The target was a glycosyltransferase subfamily 4-like N-terminal domain-containing protein from a Gammaproteobacteria bacterium.

Target sequence: MKIGQIFLDLSASSSDERFIELVAALAEQGVEQHVLVAGARLARRLADIPKVWVGPVVLTPVMAYCLMPDVDLVHVHEIRSGQAGLLLTLTRSIPFVITASRDQARQRNPISRSVFRRAARTIASNGSTPSAALAEKHRRIYAETVTAWRRGLR

Starting nanobody binder, numbered sequentially along the chain: QVQLVESGGGLVQAGGSLRLSCAASGRTFSLYTFGWFRQAPGKERDIVAAIGYGDGGTYYADSVKGRFTISRDNAKNTVYLQMNSLKPEDTAVYYCNAVRLDEETGAVFNSWGQGTQVTVSS

Here is the predicted structure of the unmutated complex.
């Protein structure tokens, strides 16, 4: 199973560390990942992880949409990258899941409503879970989402 | 909302060149991101190249890097794909795609052309 990861957040290094930990733990569990990020330093750190392909740095959701190769599912890590997920679903029939806080999921602006209406799954961002357990939970969500998506295309 | 019409496909020998055109009609051509996709028989549609608006840059699939060039002419409302050093593996129906995301409203505009056949003989 091949997963696209889109992380466009530039606001905090602690978010970068949690994202790296998730990607690394998924890679250790054999998940193939194509990763697009806005941070050049983050992209360089991710490039060291086996079985992870890191694309060119992308600054906008439309660039991320254009540069995502064919994958089974895309995981977007904030509402802005959720717009890339929306484009991928509508044009290429690729489902997406979104990690969001409760506050983000409650936003009522048109962009947030469009993203959360079309997301195949929303993953809570309360991250006290150890990295290996977090990765196993994500693998389960990815597999369930892909299975349900393929059935719904009938 | 934009309508797209591809042209320039045809039969060509391996090693040859073709230029595909995608003529766009409608408003706001300059705000769209364009892509070329291709679909070979029995395969899924794959991205080939994309070009952003403004300084959004260009993208090429690894299989076409150095051989294909995407460009746009905002004065003519046309997007091009220059395909050089063609291989039999490039045989497919080529589709033009236009997307625009309105960041204020969240609206998505997505349009496809009808496709143009490219056949590369060995």
């Amino acid at each position: 199973m091949k997963i696209g990861q889109i992380f466009l957040d530039l606001s905090a290094s602690s978010s970068d560390e949690r994202f790296i930990e998730l990607v690394a733990a998924l890679a250790e569990q054999g998940v193939e990942q194509h990763v697009l990020v806005a941070g050049a330093r983050l992209a360089r750190r991710l490039a060291d992880i086996p079985k992870v392909w890191v694309g060119p740095v992308v600054l906008t959701p439309v660039m991320a949409y254009c540069l995502m190769p064919d994958v089974d599912l895309v995981h977007v890590h904030e509402i802005r990258s959720g717009q890339a997920g929306l484009l991928l679903t509508l044009t290429r029939s690729i489902p997406f899941v979104i990690t969001a806080s409760r506050d983000q999921a409650r936003q009522r602006n048109p962009i947030s409503r469009s993203v959360f209406r079309r997301a195949a799954r929303t993953i809570a961002s309360n991250g006290s879970t150890p990295s290996a357990a977090l990765a196993e939970k994500h693998r389960r969500i990815y597999a369930e989402t892909v299975t349900a998506w393929r059935r719904g295309l009938r | 909302q934009v309508q797209l019409v591809e042209s320039g496909g045809g039969l060509v020998q391996a090693g040859g060149s073709l230029r595909l055109s995608c003529a766009a009609s409608g408003r706001t051509f300059s705000l769209y991101t364009f892509g070329w996709f291709r679909q070979a028989p029995g395969k899924e549609r794959d991205i080939v190249a994309a070009i952003g608006y403004g300084d959004g840059g260009t993208y090429y699939a690894d299989s076409v890097k150095g051989r294909f060039t995407i460009s746009r002419d905002n004065a003519k409302n046309t997007v091009y794909l220059q395909m050089n050093s063609l291989k039999p593996e490039d045989t497919a129906v080529y589709y033009c795609n236009a997307v625009r995301l309105d960041e204020e409203t969240g609206a998505v505009f997505n349009s496809w052309g009808q496709g143009t056949q490219v056949t590369v003989s060995s």

Nothing was measured at the bench: all structures and effects on binding described here were computed predictions.

Our model estimated that mutating binder asparagine 110 to alanine, in CDR3, boosted binding. Asn110 had only grazed target Leu90 and Thr91, whereas Ala110 rested against Thr91. The binder shifted: its Phe37 moved from target Arg92 to Cys66, its Ile47 met target Leu67, and its Glu44 formed a salt bridge with target Lys2. The smaller, nonpolar side chain may have allowed closer seating. This mutant became the current lead.

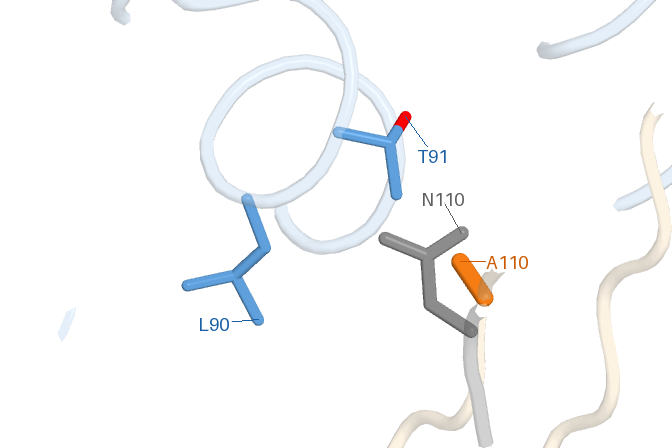
Asparagine 110 to alanine, with the old side chain in gray, the new one in orange, and target Leu90 and Thr91 in blue. Dashes in these pictures mark polar contacts in a single prediction; some don't hold up in repeat predictions, and the text doesn't count them.

For alanine 50 to isoleucine, in CDR2, the prediction was weaker binding. Both side chains contacted target Met63 and Cys66, but binder Asn97 lost its packing against target Tyr65, and binder Trp112 lost its hydrogen bond to the target Thr91 backbone and its contact with Arg92. The added bulk may have disturbed the fit elsewhere.

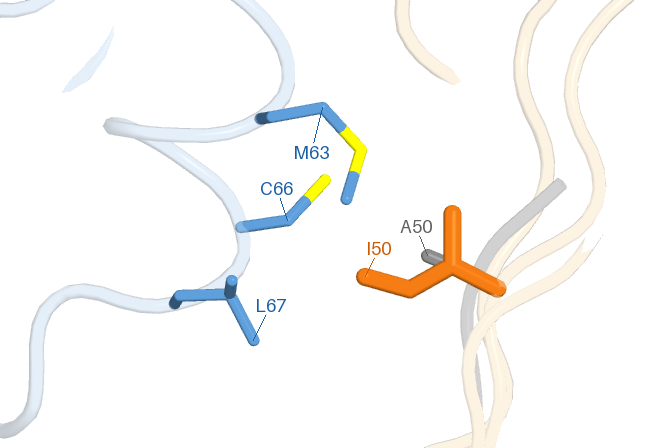
Alanine 50 to isoleucine beside target Met63, Cys66 and Leu67.

According to the prediction, the alanine 50 to glutamate mutant bound far worse than the current lead. It could not be placed reliably on the target, so its contacts were unknown. Burying a charge where alanine had met target Met63 and Cys66 was plausibly costly. Ala50 was retained.

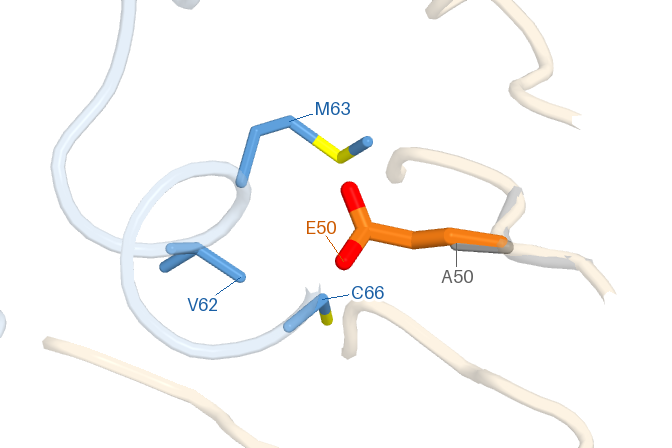
Alanine 50 to glutamate, overlaid on the earlier pose, with target Val62, Met63 and Cys66.

The valine 108 to tryptophan mutant probably bound worse, as modelled. This CDR3 position kept target Leu87 and Leu90 but exchanged Leu86 for Thr91. Binder Glu103 gained contact with target Pro61 and a salt bridge to Arg80, yet binder Asn97 lost its hydrogen bond and packing with target Tyr65, and binder Val99 left target Leu87. The large ring seemed to fit only at its neighbors' expense.

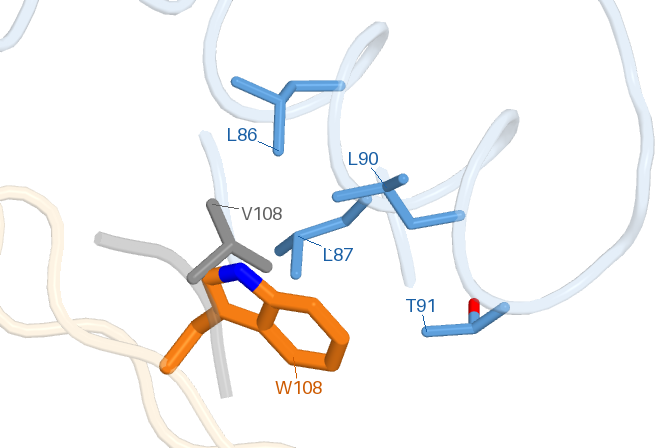
Valine 108 to tryptophan among target Leu86, Leu87, Leu90 and Thr91.

The model estimated that glycine 52 to phenylalanine, in CDR2, strengthened binding. Glycine had made no stable contact, while the ring lay against target Val62 and Met63. Covering these hydrophobic residues apparently outweighed the contacts lost by binder Phe37, Ile47 and Tyr59, with target Cys66, Leu67 and Met63 respectively. The current lead now carried Phe52 and Ala110.

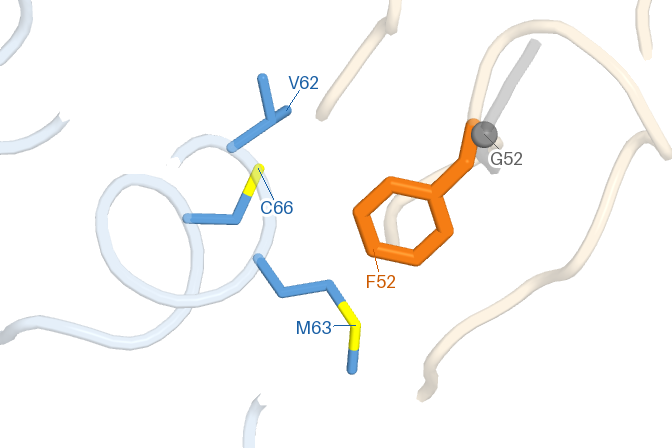
Glycine 52 to phenylalanine with target Val62, Met63 and Cys66.

For glycine 56 to leucine, also in CDR2, the computed result was essentially no change in binding. Neither residue engaged the target steadily, so the added hydrophobic group presumably had little to cover. It was not adopted.

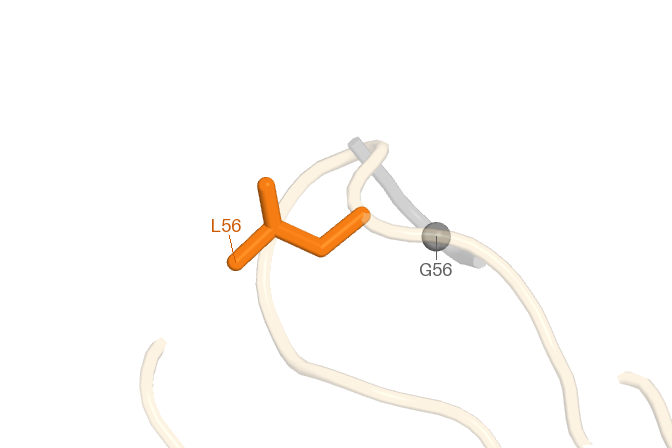
Glycine 56 to leucine, with the old binder overlaid on the new pose and no target residue close enough to draw.

As predicted by the model, the glutamate 104 to glycine mutant bound much like the current lead. This CDR3 position only brushed target Pro110 before and after, suggesting that the acidic side chain contributed little. The lead kept Glu104.

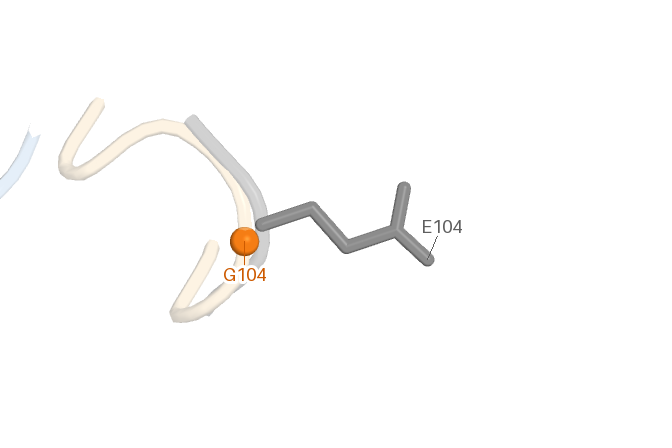
Glutamate 104 to glycine, with no target residue within drawing range.

The phenylalanine 109 to alanine mutant was expected to bind about equally well. A marginal contact between this CDR3 residue and target Leu87 disappeared, as did the packing of binder Leu101 against the same leucine. Neither appeared essential, and the lead was unchanged.

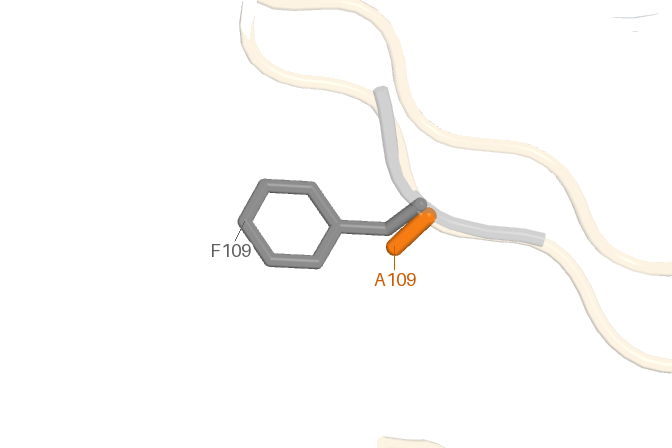
Phenylalanine 109 to alanine, with no target residue near enough to show.

Our model estimated that combining aspartate 102 to asparagine, glutamate 104 to glycine, valine 108 to isoleucine and phenylalanine 109 to tyrosine, all in CDR3, left binding about the same. Positions 102, 104 and 109 had at most glancing contacts before and after, which may explain their tolerance. Ile108 held target Leu86 and Leu87 but not Leu90, and binder Leu101 lost target Leu87. The set was not carried forward.

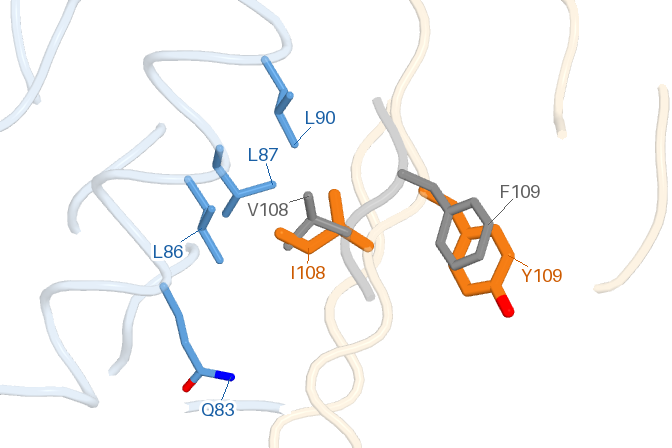
Valine 108 to isoleucine and phenylalanine 109 to tyrosine near target Gln83, Leu86, Leu87 and Leu90.

For valine 108 to isoleucine alone, the prediction was likewise little change. Again the side chain kept target Leu86 and Leu87 while releasing Leu90, and binder Leu101 parted from target Leu87. This leucine patch seemed to accept either branched residue, and the lead stayed as it was.

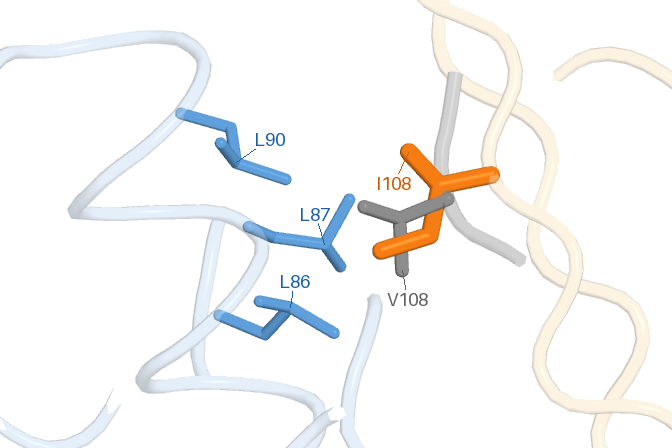
Valine 108 to isoleucine beside target Leu86, Leu87 and Leu90.

A CDR3 mutant combining asparagine 97 to tyrosine, glutamate 104 to serine, glycine 106 to serine and valine 108 to alanine bound, according to the prediction, far worse than the current lead. Tyr97 contacted target Cys66 in place of the hydrogen bond and packing with Tyr65, and Ala108 reached only Leu87 of the target's leucine patch. Binder Phe52 lost target Val62, and binder Trp112 lost its hydrogen bond to target Thr91. Ser104 stayed peripheral. A new hydrogen bond from Ser106 to target Gln83 did not compensate, nor did binder Tyr59 reaching target Pro56 or binder Glu103 reaching target Pro61 and Arg80. Positions 97 and 108 were plausible causes, but no mutation was isolated.

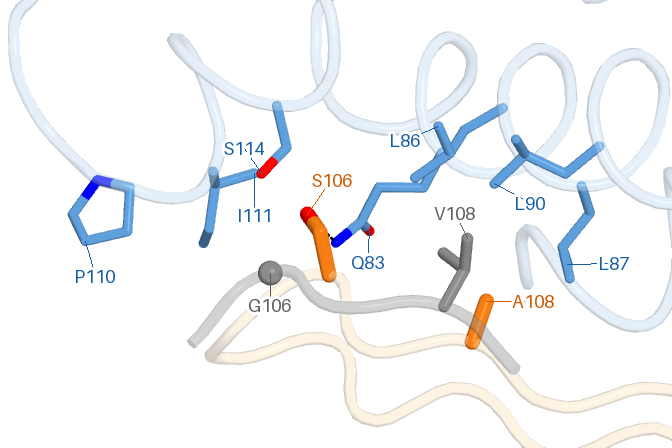
Glycine 106 to serine and valine 108 to alanine, with target residues including Gln83, Leu86, Leu87 and Leu90.

The alanine 107 to glutamate mutant probably bound about equally, by the model's estimate. This CDR3 position had no lasting target contact in either form, so the charge presumably remained in solvent. The mutation was not kept.

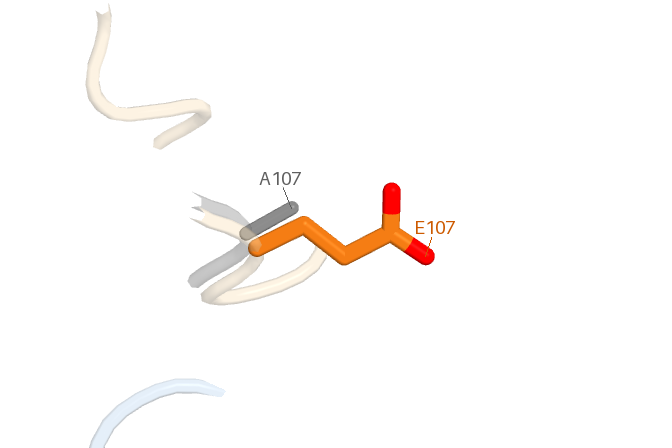
Alanine 107 to glutamate, with no target residue close enough to appear.

The model estimated that phenylalanine 52 to leucine diminished binding. Leucine retained target Met63 but lost Val62, and renewed contact between binder Tyr59 and target Met63 did not make up for it. A broad aromatic face may have suited this surface better, and Phe52 stayed.

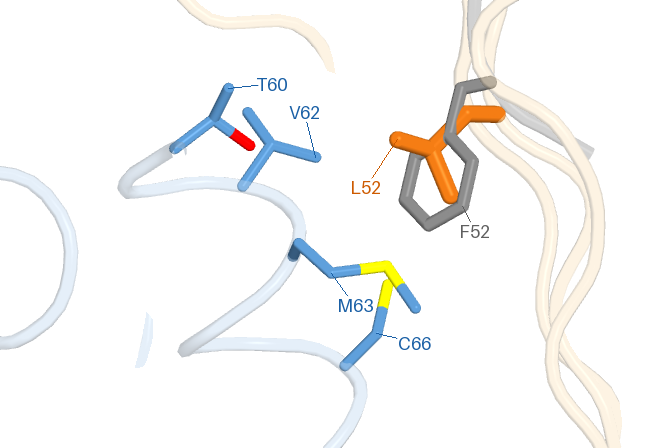
Phenylalanine 52 to leucine with target Thr60, Val62, Met63 and Cys66.

For alanine 110 to leucine, the computed outcome was much weaker binding. Leucine still lay against target Thr91, but binder Trp112 lost its hydrogen bond to that residue's backbone. Binder Leu101 also lost target Leu87, while binder Val99 gained target Val62. Since alanine had outperformed both asparagine and leucine, small size appeared to matter more than hydrophobicity here.

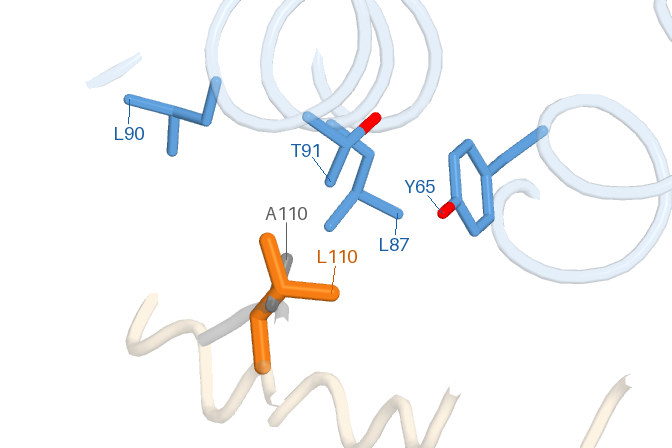
Alanine 110 to leucine near target Tyr65, Leu87, Leu90 and Thr91.

A mutant joining threonine 33 to serine, in CDR1, with glycine 56 to leucine, valine 108 to isoleucine and phenylalanine 109 to alanine was predicted to bind better than the current lead. Ser33 loosened its contact with target Val62, Leu56 skimmed target Leu59, Thr60 and Met63, Ile108 held target Leu86 and Leu87, and Ala109 made no stable contact. Target Val62 passed from binder Phe52 to Val99, binder Leu101 lost target Leu87, and binder Glu103 gained target Pro61 and the Arg80 salt bridge. That bridge had also appeared in poorer mutants, so the contacts offered no clear explanation. Ser33 was never tested alone and the other mutations had each been neutral, so none could be credited individually. All four entered the current lead.

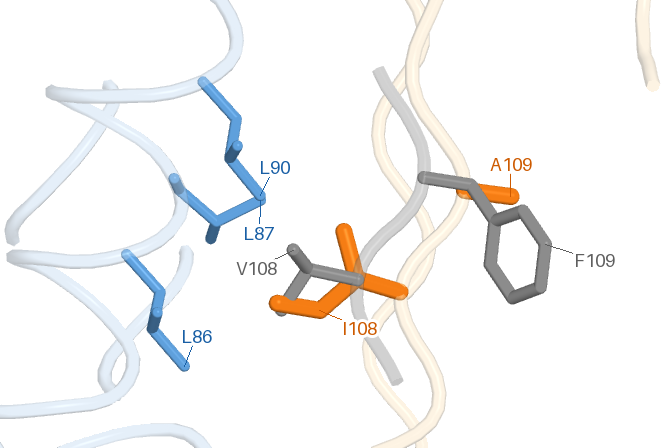
Valine 108 to isoleucine and phenylalanine 109 to alanine with target Leu86, Leu87 and Leu90.

The phenylalanine 52 to tryptophan mutant probably bound about equally, as modelled. Phe52 now contacted target Met63 and Cys66, and tryptophan extended this to Val62 and Leu67. Binder Leu56 settled against target Met63, while binder Glu44 lost target Asp70. Wider coverage brought no evident net benefit, and Phe52 was retained.

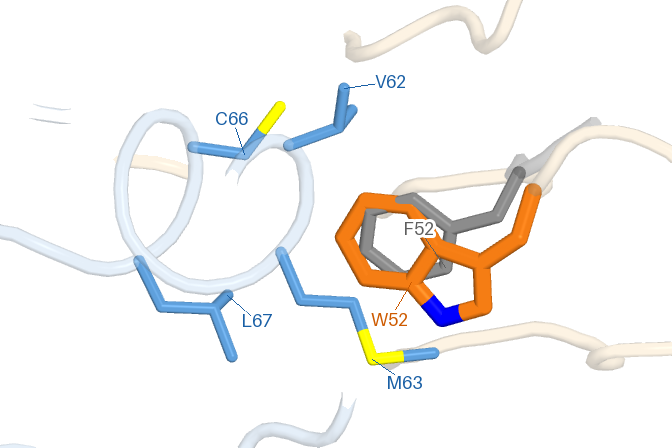
Phenylalanine 52 to tryptophan among target Val62, Met63, Cys66 and Leu67.

Our model estimated that phenylalanine 52 to valine, glutamate 103 to tryptophan, isoleucine 108 to leucine and alanine 110 to tyrosine together greatly diminished binding. Val52 and Leu108 kept their predecessors' partners, Trp103 in CDR3 kept target Pro61 without the Arg80 salt bridge, and Tyr110 spread across target Leu90 and Thr91. The binder shifted, bringing its Phe37 and Ile47 against target Arg92 and its Asp46 near the like charge of target Asp70. Binder Glu44 lost target Lys2 and Asp70, and binder Asn97 lost its packing with target Tyr65. Crowding at position 110 would fit the earlier results, although this mutant did not isolate it.

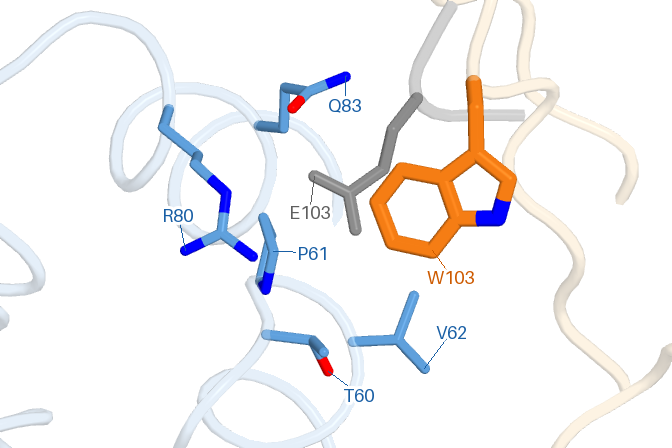
Glutamate 103 to tryptophan with target Thr60, Pro61, Val62, Arg80 and Gln83.

The best design overall carried Ser33, Phe52, Leu56, Ile108, Ala109 and Ala110. It was predicted to bind far better than the starting nanobody, with a confidently modelled interface.

Final sequence: QVQLVESGGGLVQAGGSLRLSCAASGRTFSLYSFGWFRQAPGKERDIVAAIFYGDLGTYYADSVKGRFTISRDNAKNTVYLQMNSLKPEDTAVYYCNAVRLDEETGAIAASWGQGTQVTVSS

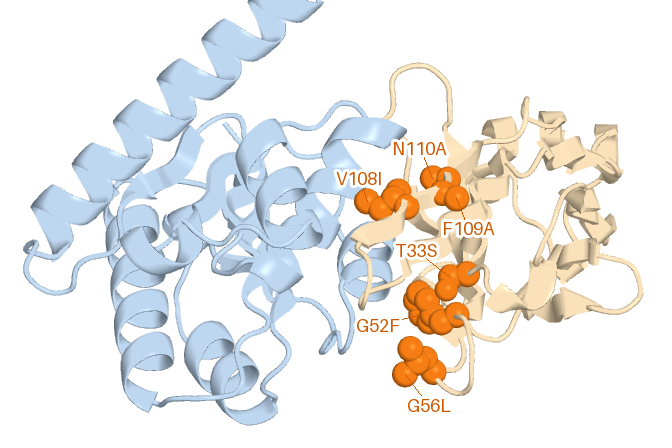
The final complex, with the target in pale blue, the binder in pale orange and the side chains that differ from the start as orange spheres.

Taken together, the predictions favored a binder that covered two largely hydrophobic helical patches without crowding them. At target Met63 and Cys66, this meant an aromatic residue at binder position 52 and a small alanine at 50, with binder Tyr59 against target Pro56 and Leu67. At target Leu86, Leu87 and Thr91, it meant valine or isoleucine at binder position 108 and alanine at 110. Nonpolar binder Val99 and Leu101 spanned the two patches.

The favored pose also held hydrogen bonds from binder Asn97 to target Tyr65, from binder Trp112 to the target Thr91 backbone, and from the binder Arg45 backbone to target Asp70. Binder Glu44 and Glu103 formed salt bridges with target Lys2 and Arg80 respectively, although none of these polar contacts was tested in isolation. Single mutations at binder positions 56, 104, 107 and 109 made little difference. The predictions disfavored bulk or negative charge at position 50, glycine or leucine at 52, tryptophan at 108 and larger residues at 110, and poorer mutants often lost the hydrogen bond made by binder Asn97 or Trp112.